Mutational analysis of a nanobody designed against a DUF4160 protein

The target is a bacterial DUF4160 domain-containing protein. Its site is a glutamate-rich helical face and an adjoining loop. All structures and binding effects described here are computed, not measured.

Target sequence: MTRLHHNRNWKIEVFGREHGIPHFHLRWPDGRASIAIETLEVIIGNPPTIIIAEAREWAEINRERLWSAWHELNRR

Starting nanobody: QVQLQESGGGLVQPGGSLRLSCAASGTSASIFYMGWYRQAPGKERELVASIGLFDRTNYAESVEGRFTISRDNVKNTLYLQMNSLKPEDTAMYYCRDFITLSWGQGTQVTVSS

Modelled complex:
């Protein structure tokens, strides 16, 4: 697991040995979600509107970091 | 449901300026978390500029210092002021709403002598 970003309200993590399409995990105090790296669509979860919007902006700016972490942790 | 319509594109000489607009309409229309993207022929769509809460902005390295993103919450409209345009800026420009993932239809910018 690699924690790519965090602040007081939410954090972004990428896990190894995952199945399905490339995704990252978005966590906040009351829950979590899985978000597709390519499309930024919510796969699983129901993130609050402000949190998903902020996370999507971060993800667009940091696509290289997201893809690098995914490929590093999910080889094979 | 959000509908986005870009305008303001056109043909301009190198060194010129254009101002793009993105009008947002529909139920729950919000322009709090928005971005401008561009897509040149044969390339992937790329983020050019974004604006978030309290007008916090971010820019791609290739446009920083030349482009300015802004918004008018009364008109529900997002803007991209493009100065010092270069041939490399030629692309279809799109706005996007990060809350709904909606795209506009695009407006063409062509920078050519």

Numbering is sequential along each chain rather than by an antibody scheme, and both chains have an Arg56. Initially, binder Tyr33 in CDR1 lies against target Ile50, Ala53 and Glu54. In CDR2, Ser50 and Asn58 meet target Glu57 and Ile61, respectively, while framework Tyr37 and Leu47 meet target Glu60. CDR3 residues Phe98, Ile99 and Leu101 gather around target Arg56. Each trial mutates the best binder so far, called the reference, and is compared with it.

Trial 1. Y33M with L101W is expected to strengthen the complex. Binder Met33 keeps target Ala53 and Glu54 but loses Ile50 and the hydrogen bond to Glu54. Binder Trp101 trades target Glu41 for Glu60 and hydrogen-bonds to the Thr39 backbone, which a leucine side chain cannot do. That bond may outweigh the losses, including some packing by binder Phe98. Both mutations are carried forward.

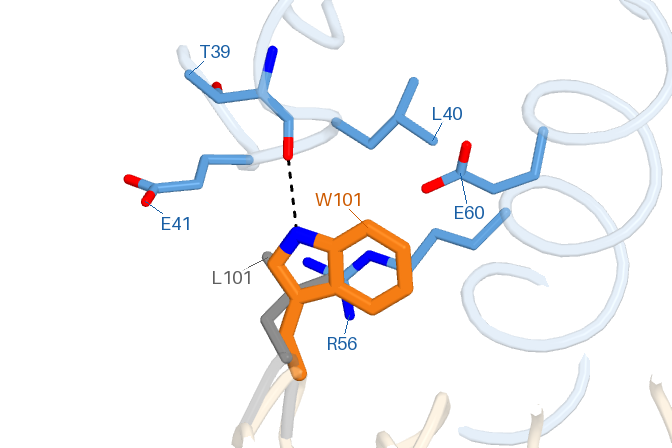
L101W beside target Thr39, Leu40 and Arg56, with the old side chain gray, the new one orange and target residues blue. In every panel, a dashed line is a polar contact in that particular model; some don't hold up in repeat predictions, and the text doesn't count them.

Trial 2. Consider R56Y with F98I. Predicted affinity falls far below that of the reference. Binder Arg56 had formed a salt bridge with target Glu57, and binder Phe98 had rested against target Ala53 and Glu57. The variant cannot be placed reliably, and losing either the charge or the ring could be responsible.

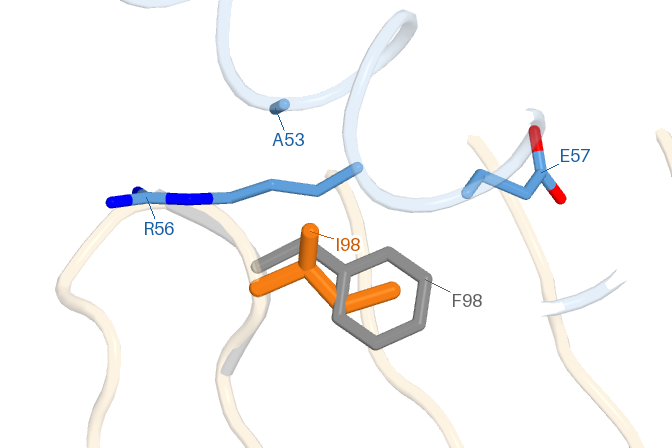
F98I overlaid on the reference pose, with target Ala53, Arg56 and Glu57.

Trial 3. The I99D and W101E mutations severely compromise predicted affinity, and no dependable complex emerges. Carboxylates replace the binder side chains that covered target Thr49 and Leu40. They are probably costly to bury and unwelcome near an acidic helix.

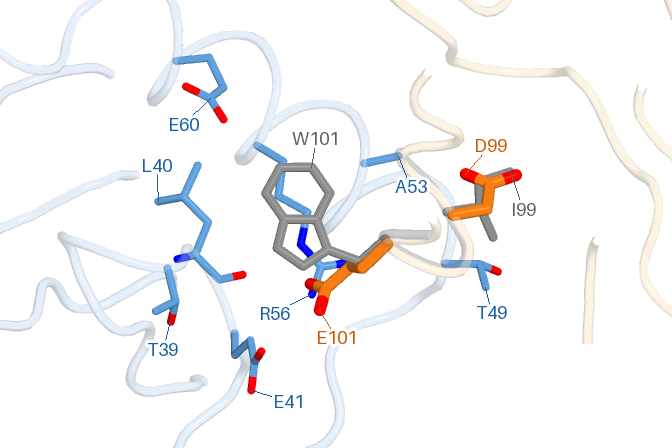
I99D and W101E overlaid on the reference pose, with target Leu40, Thr49 and Arg56.

Trial 4. L53Y, F98M and I99F together are expected to weaken the complex greatly. Binder Leu53 had only grazed the helix, whereas Phe98 and Ile99 had covered target Thr49, Ala53 and Glu57. The new arrangement is uncertain, but both CDR3 replacements are nonpolar, so hydrophobicity may not suffice without a matching shape.

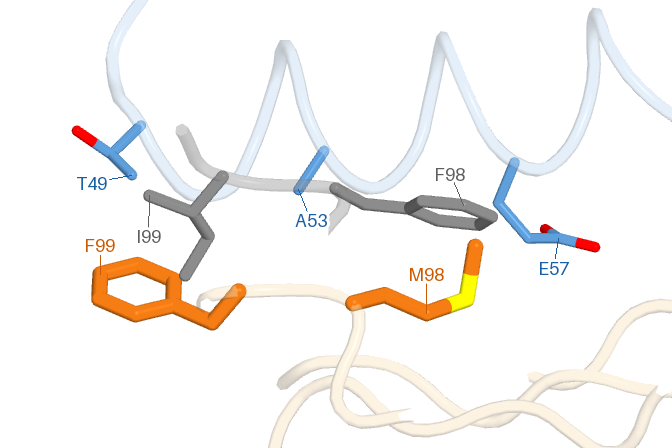
F98M and I99F with target Thr49, Ala53 and Glu57.

Trial 5. Consider F32L, G52M and L53P. Relative to the reference, modelled affinity is raised. Binder Met52 reaches target Glu54 and Glu57, where glycine made no lasting contact. Binder Pro53 gives up leucine's light touch on the helix, and position 32 makes no persistent contact before or after. Added packing or a stiffer CDR2 could explain the gain. All three are carried forward.

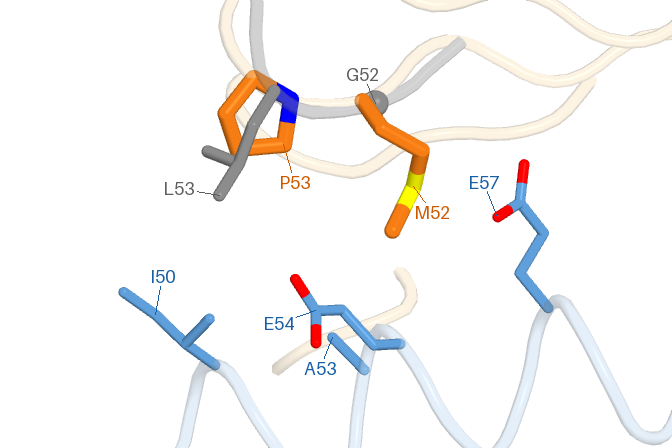
G52M and L53P with target Ile50, Glu54 and Glu57.

Trial 6. The N58S and W101Q mutations sharply compromise computed affinity, leaving the binding geometry unresolved. Binder Asn58 had hydrogen-bonded to target Glu57 and touched Ile61, which serine may be too short to do. Glutamine can donate a hydrogen bond but lacks the broad ring that lay against target Leu40 and Arg56.

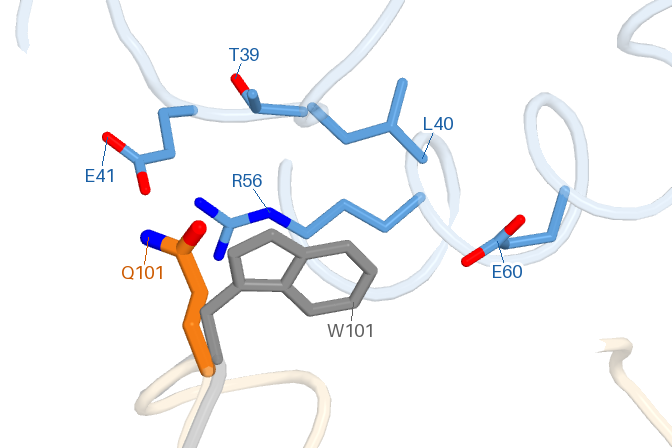
W101Q overlaid on the reference pose, with target Thr39, Leu40 and Arg56.

Trial 7. I31L with M33F is expected to leave binding about unchanged. Neither residue at binder position 31 engages the target steadily. Binder Phe33 keeps target Ile50 and Ala53, but both it and binder Met52 lose target Glu54. New packing between binder Phe98 and target Arg56 may compensate. The reference stands.

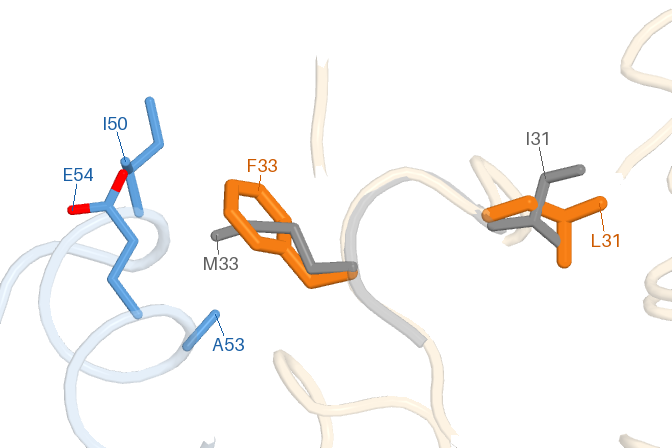
I31L and M33F with target Ile50, Ala53 and Glu54.

Trial 8. Consider M33F with R56Y. Predicted affinity is greatly lowered, and the binder finds no convincing placement. Because M33F was tolerated in trial 7 and R56Y also featured in trial 2, the likelier cause is loss of the salt bridge from binder Arg56 to target Glu57.

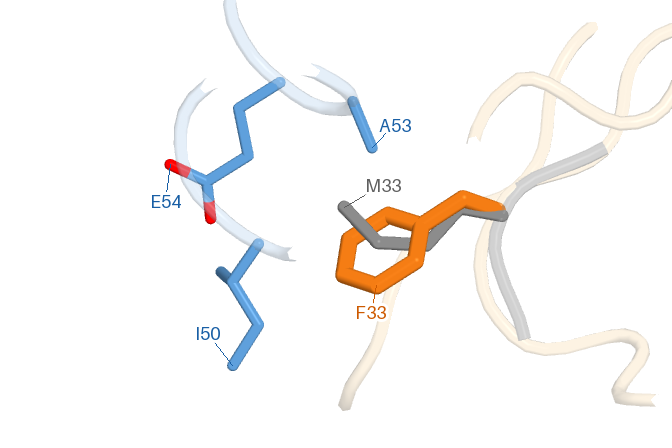
M33F with target Ile50, Ala53 and Glu54.

Trial 9. The S50D, N58V and I99E mutations heavily compromise modelled affinity. Binder Ser50 and Asn58 had both hydrogen-bonded to target Glu57, and binder Ile99 had leaned on target Thr49. No trustworthy structure results, plausibly because two donors vanish while two negative charges approach an acidic surface.

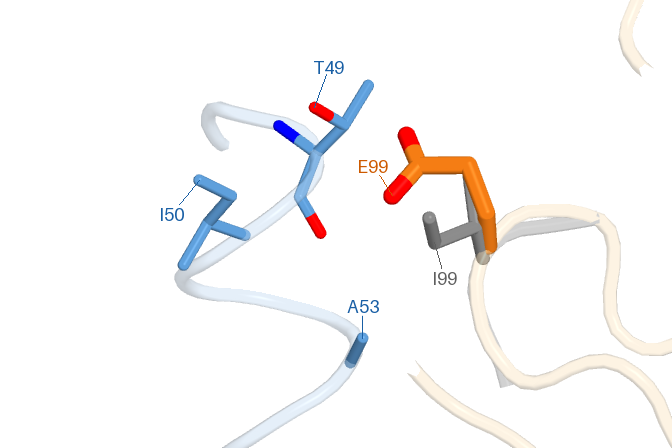
I99E overlaid on the reference pose, with target Thr49, Ile50 and Ala53.

Trial 10. S50N with N58D is expected to weaken the complex greatly, leaving its geometry in doubt. The same two binder partners of target Glu57 change. Aspartate probably repels the glutamate, and asparagine may be too large for the space serine occupied.

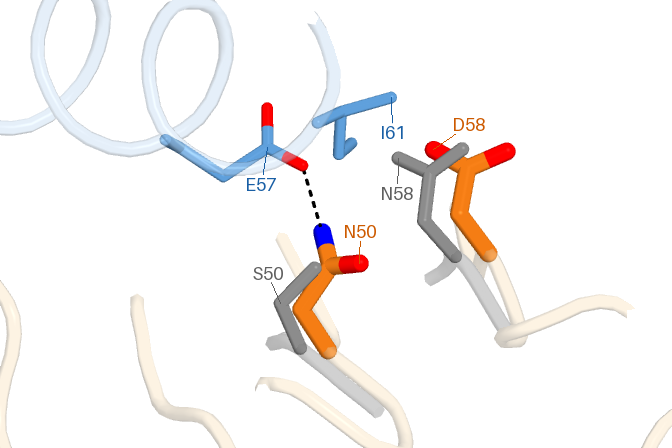
S50N and N58D with target Glu57 and Ile61.

Trial 11. Consider M33Y with F98K. Computed affinity is lowered. Binder Tyr33 regains its hydrogen bond to target Glu54, and binder Lys98 forms salt bridges with target Glu57 and Glu60. However, the ring packing at 98 disappears, binder Arg56 loses its salt bridge, and binder Ser50 and Met52 lose some packing. The new polar contacts apparently do not repay these losses.

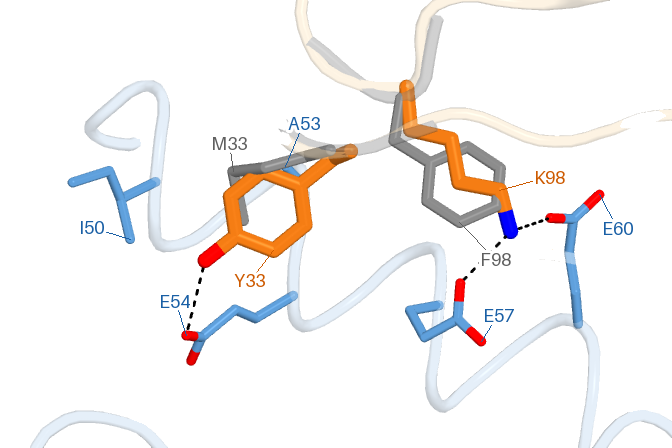
M33Y and F98K with target Glu54, Glu57 and Glu60.

Trial 12. The M33F and F98D mutations severely compromise predicted affinity, with no reliable bound arrangement. Given trial 7, suspicion falls on binder Asp98, which puts a negative charge where a ring had lain against target Ala53 and Glu57.

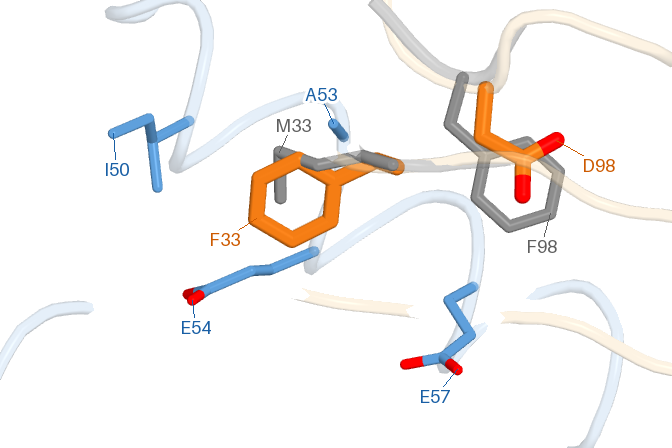
M33F and F98D overlaid on the reference pose, with target Ala53, Glu54 and Glu57.

Trial 13. M52G with W101L is expected to weaken the complex greatly. Binder Gly52 gives up the packing against target Glu54 and Glu57. Binder Leu101 touches target Leu40, Glu41 and Arg56 but forfeits the hydrogen bond to Thr39. Either loss could matter, and contacts also shift at binder Met33 and Phe98.

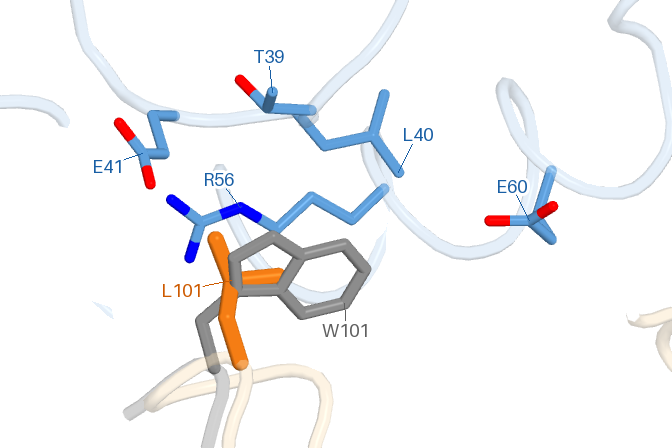
W101L with target Thr39, Leu40, Glu41 and Arg56.

Trial 14. Consider M33F with M52G. Relative to the reference, predicted affinity is raised. Binder Phe33 exchanges target Ile50 for Glu57 and keeps Ala53 and Glu54, so it covers both glutamates that binder Met52 had touched. Binder Phe98 gains packing against target Arg56, while binder Asn58 leaves target Ile61. Since M33F brought no gain in trial 7, the ring may need the room that glycine frees. Both mutations are carried forward.

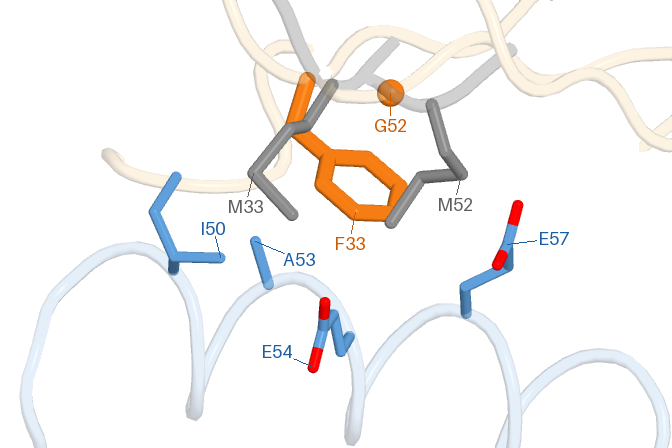
M33F and M52G with target Ala53, Glu54 and Glu57.

Trial 15. The F54G and W101L mutations sharply compromise modelled affinity. Binder Leu101 again lacks the bond to target Thr39, although binder Leu47 gains contact with target Glu60. Binder position 54 has no stable contact either way. Together with trial 13, this points to the loss of tryptophan, though glycine could also loosen CDR2.

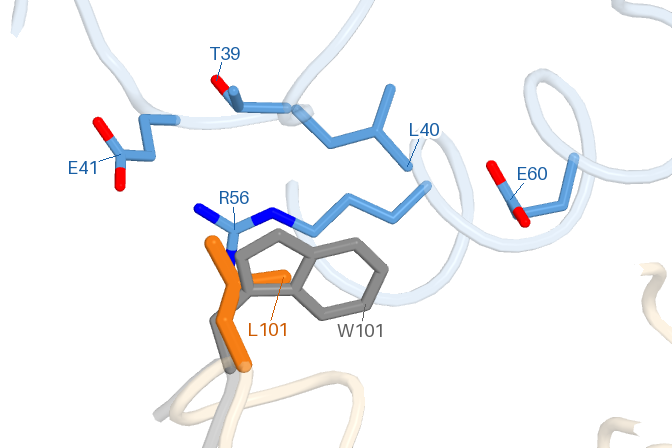
W101L with target Thr39, Leu40, Arg56 and Glu60.

Trial 16. A29S with F33M is expected to weaken the complex. Binder position 29 makes no lasting contact, while Met33 keeps the ring's target partners and adds Ile50. Binder Asn58 regains target Ile61, and binder Phe98 loses its packing against target Arg56. These contacts do not clearly explain the decline.

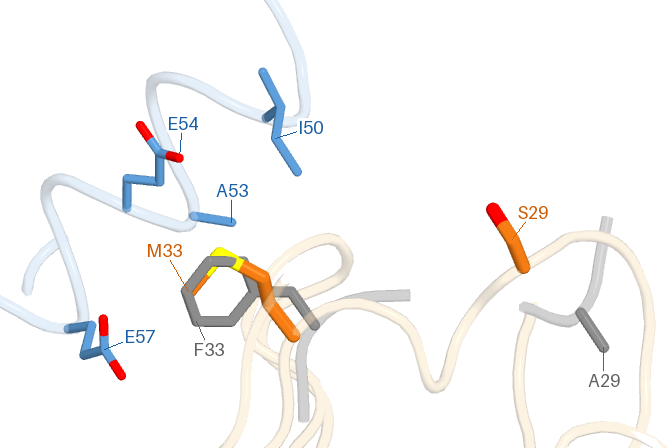
A29S and F33M with target Ile50, Ala53, Glu54 and Glu57.

Trial 17. Consider N58W with F98W. Computed affinity is greatly lowered. Binder Trp58 touches target Ile61 but loses the hydrogen bond to Glu57. Binder Trp98 retains only target Glu57, and the backbone hydrogen bonds from binder positions 98 and 99 to target Arg56 both disappear. The larger rings may push CDR3 out of position.

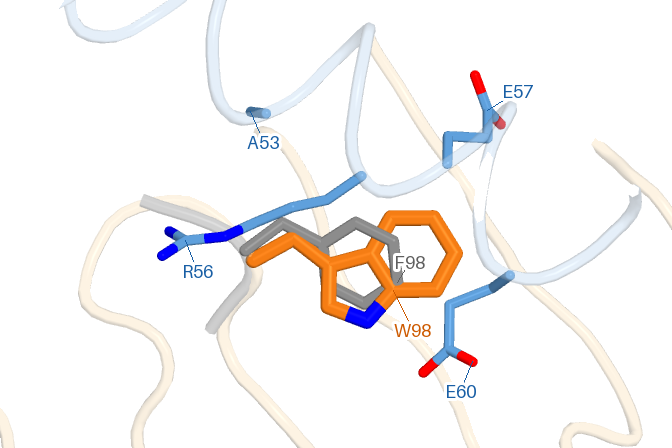
F98W with target Ala53, Arg56, Glu57 and Glu60.

The best design comes from trial 14 and is predicted to bind far better than the starting nanobody, with a confidently modelled interface. Its net mutations are F32L, Y33F, L53P and L101W.

Final nanobody: QVQLQESGGGLVQPGGSLRLSCAASGTSASILFMGWYRQAPGKERELVASIGPFDRTNYAESVEGRFTISRDNVKNTLYLQMNSLKPEDTAMYYCRDFITWSWGQGTQVTVSS

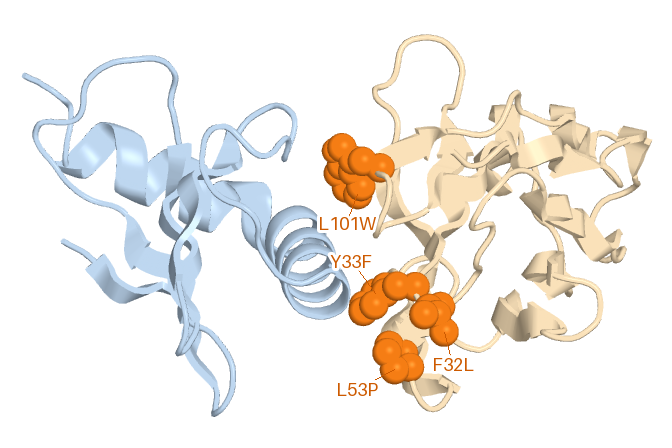
The final complex, with the target pale blue, the binder pale orange and side chains that differ from the start as orange spheres.

The predictions favor aromatic packing supported by hydrogen-bond donors, although no mutation was tested alone. In CDR3, they favor Trp101 against target Leu40 and Arg56 and bonded to the Thr39 backbone, Phe98 across target Ala53, Arg56 and Glu57, and Ile99 at target Thr49. Binder Phe33 suits the helix when paired with Gly52, and nearby Pro53 touches target Ile50 in the final model. Small, neutral donors at binder positions 50 and 58 serve target Glu57, while binder Tyr37, never varied, bonds to target Glu60. The predictions also favor keeping binder Arg56, which pairs with target Glu57 in earlier references. They disfavor acidic residues at the binder's interface, smaller side chains at 101, and every tested replacement of Phe98, even one that adds salt bridges.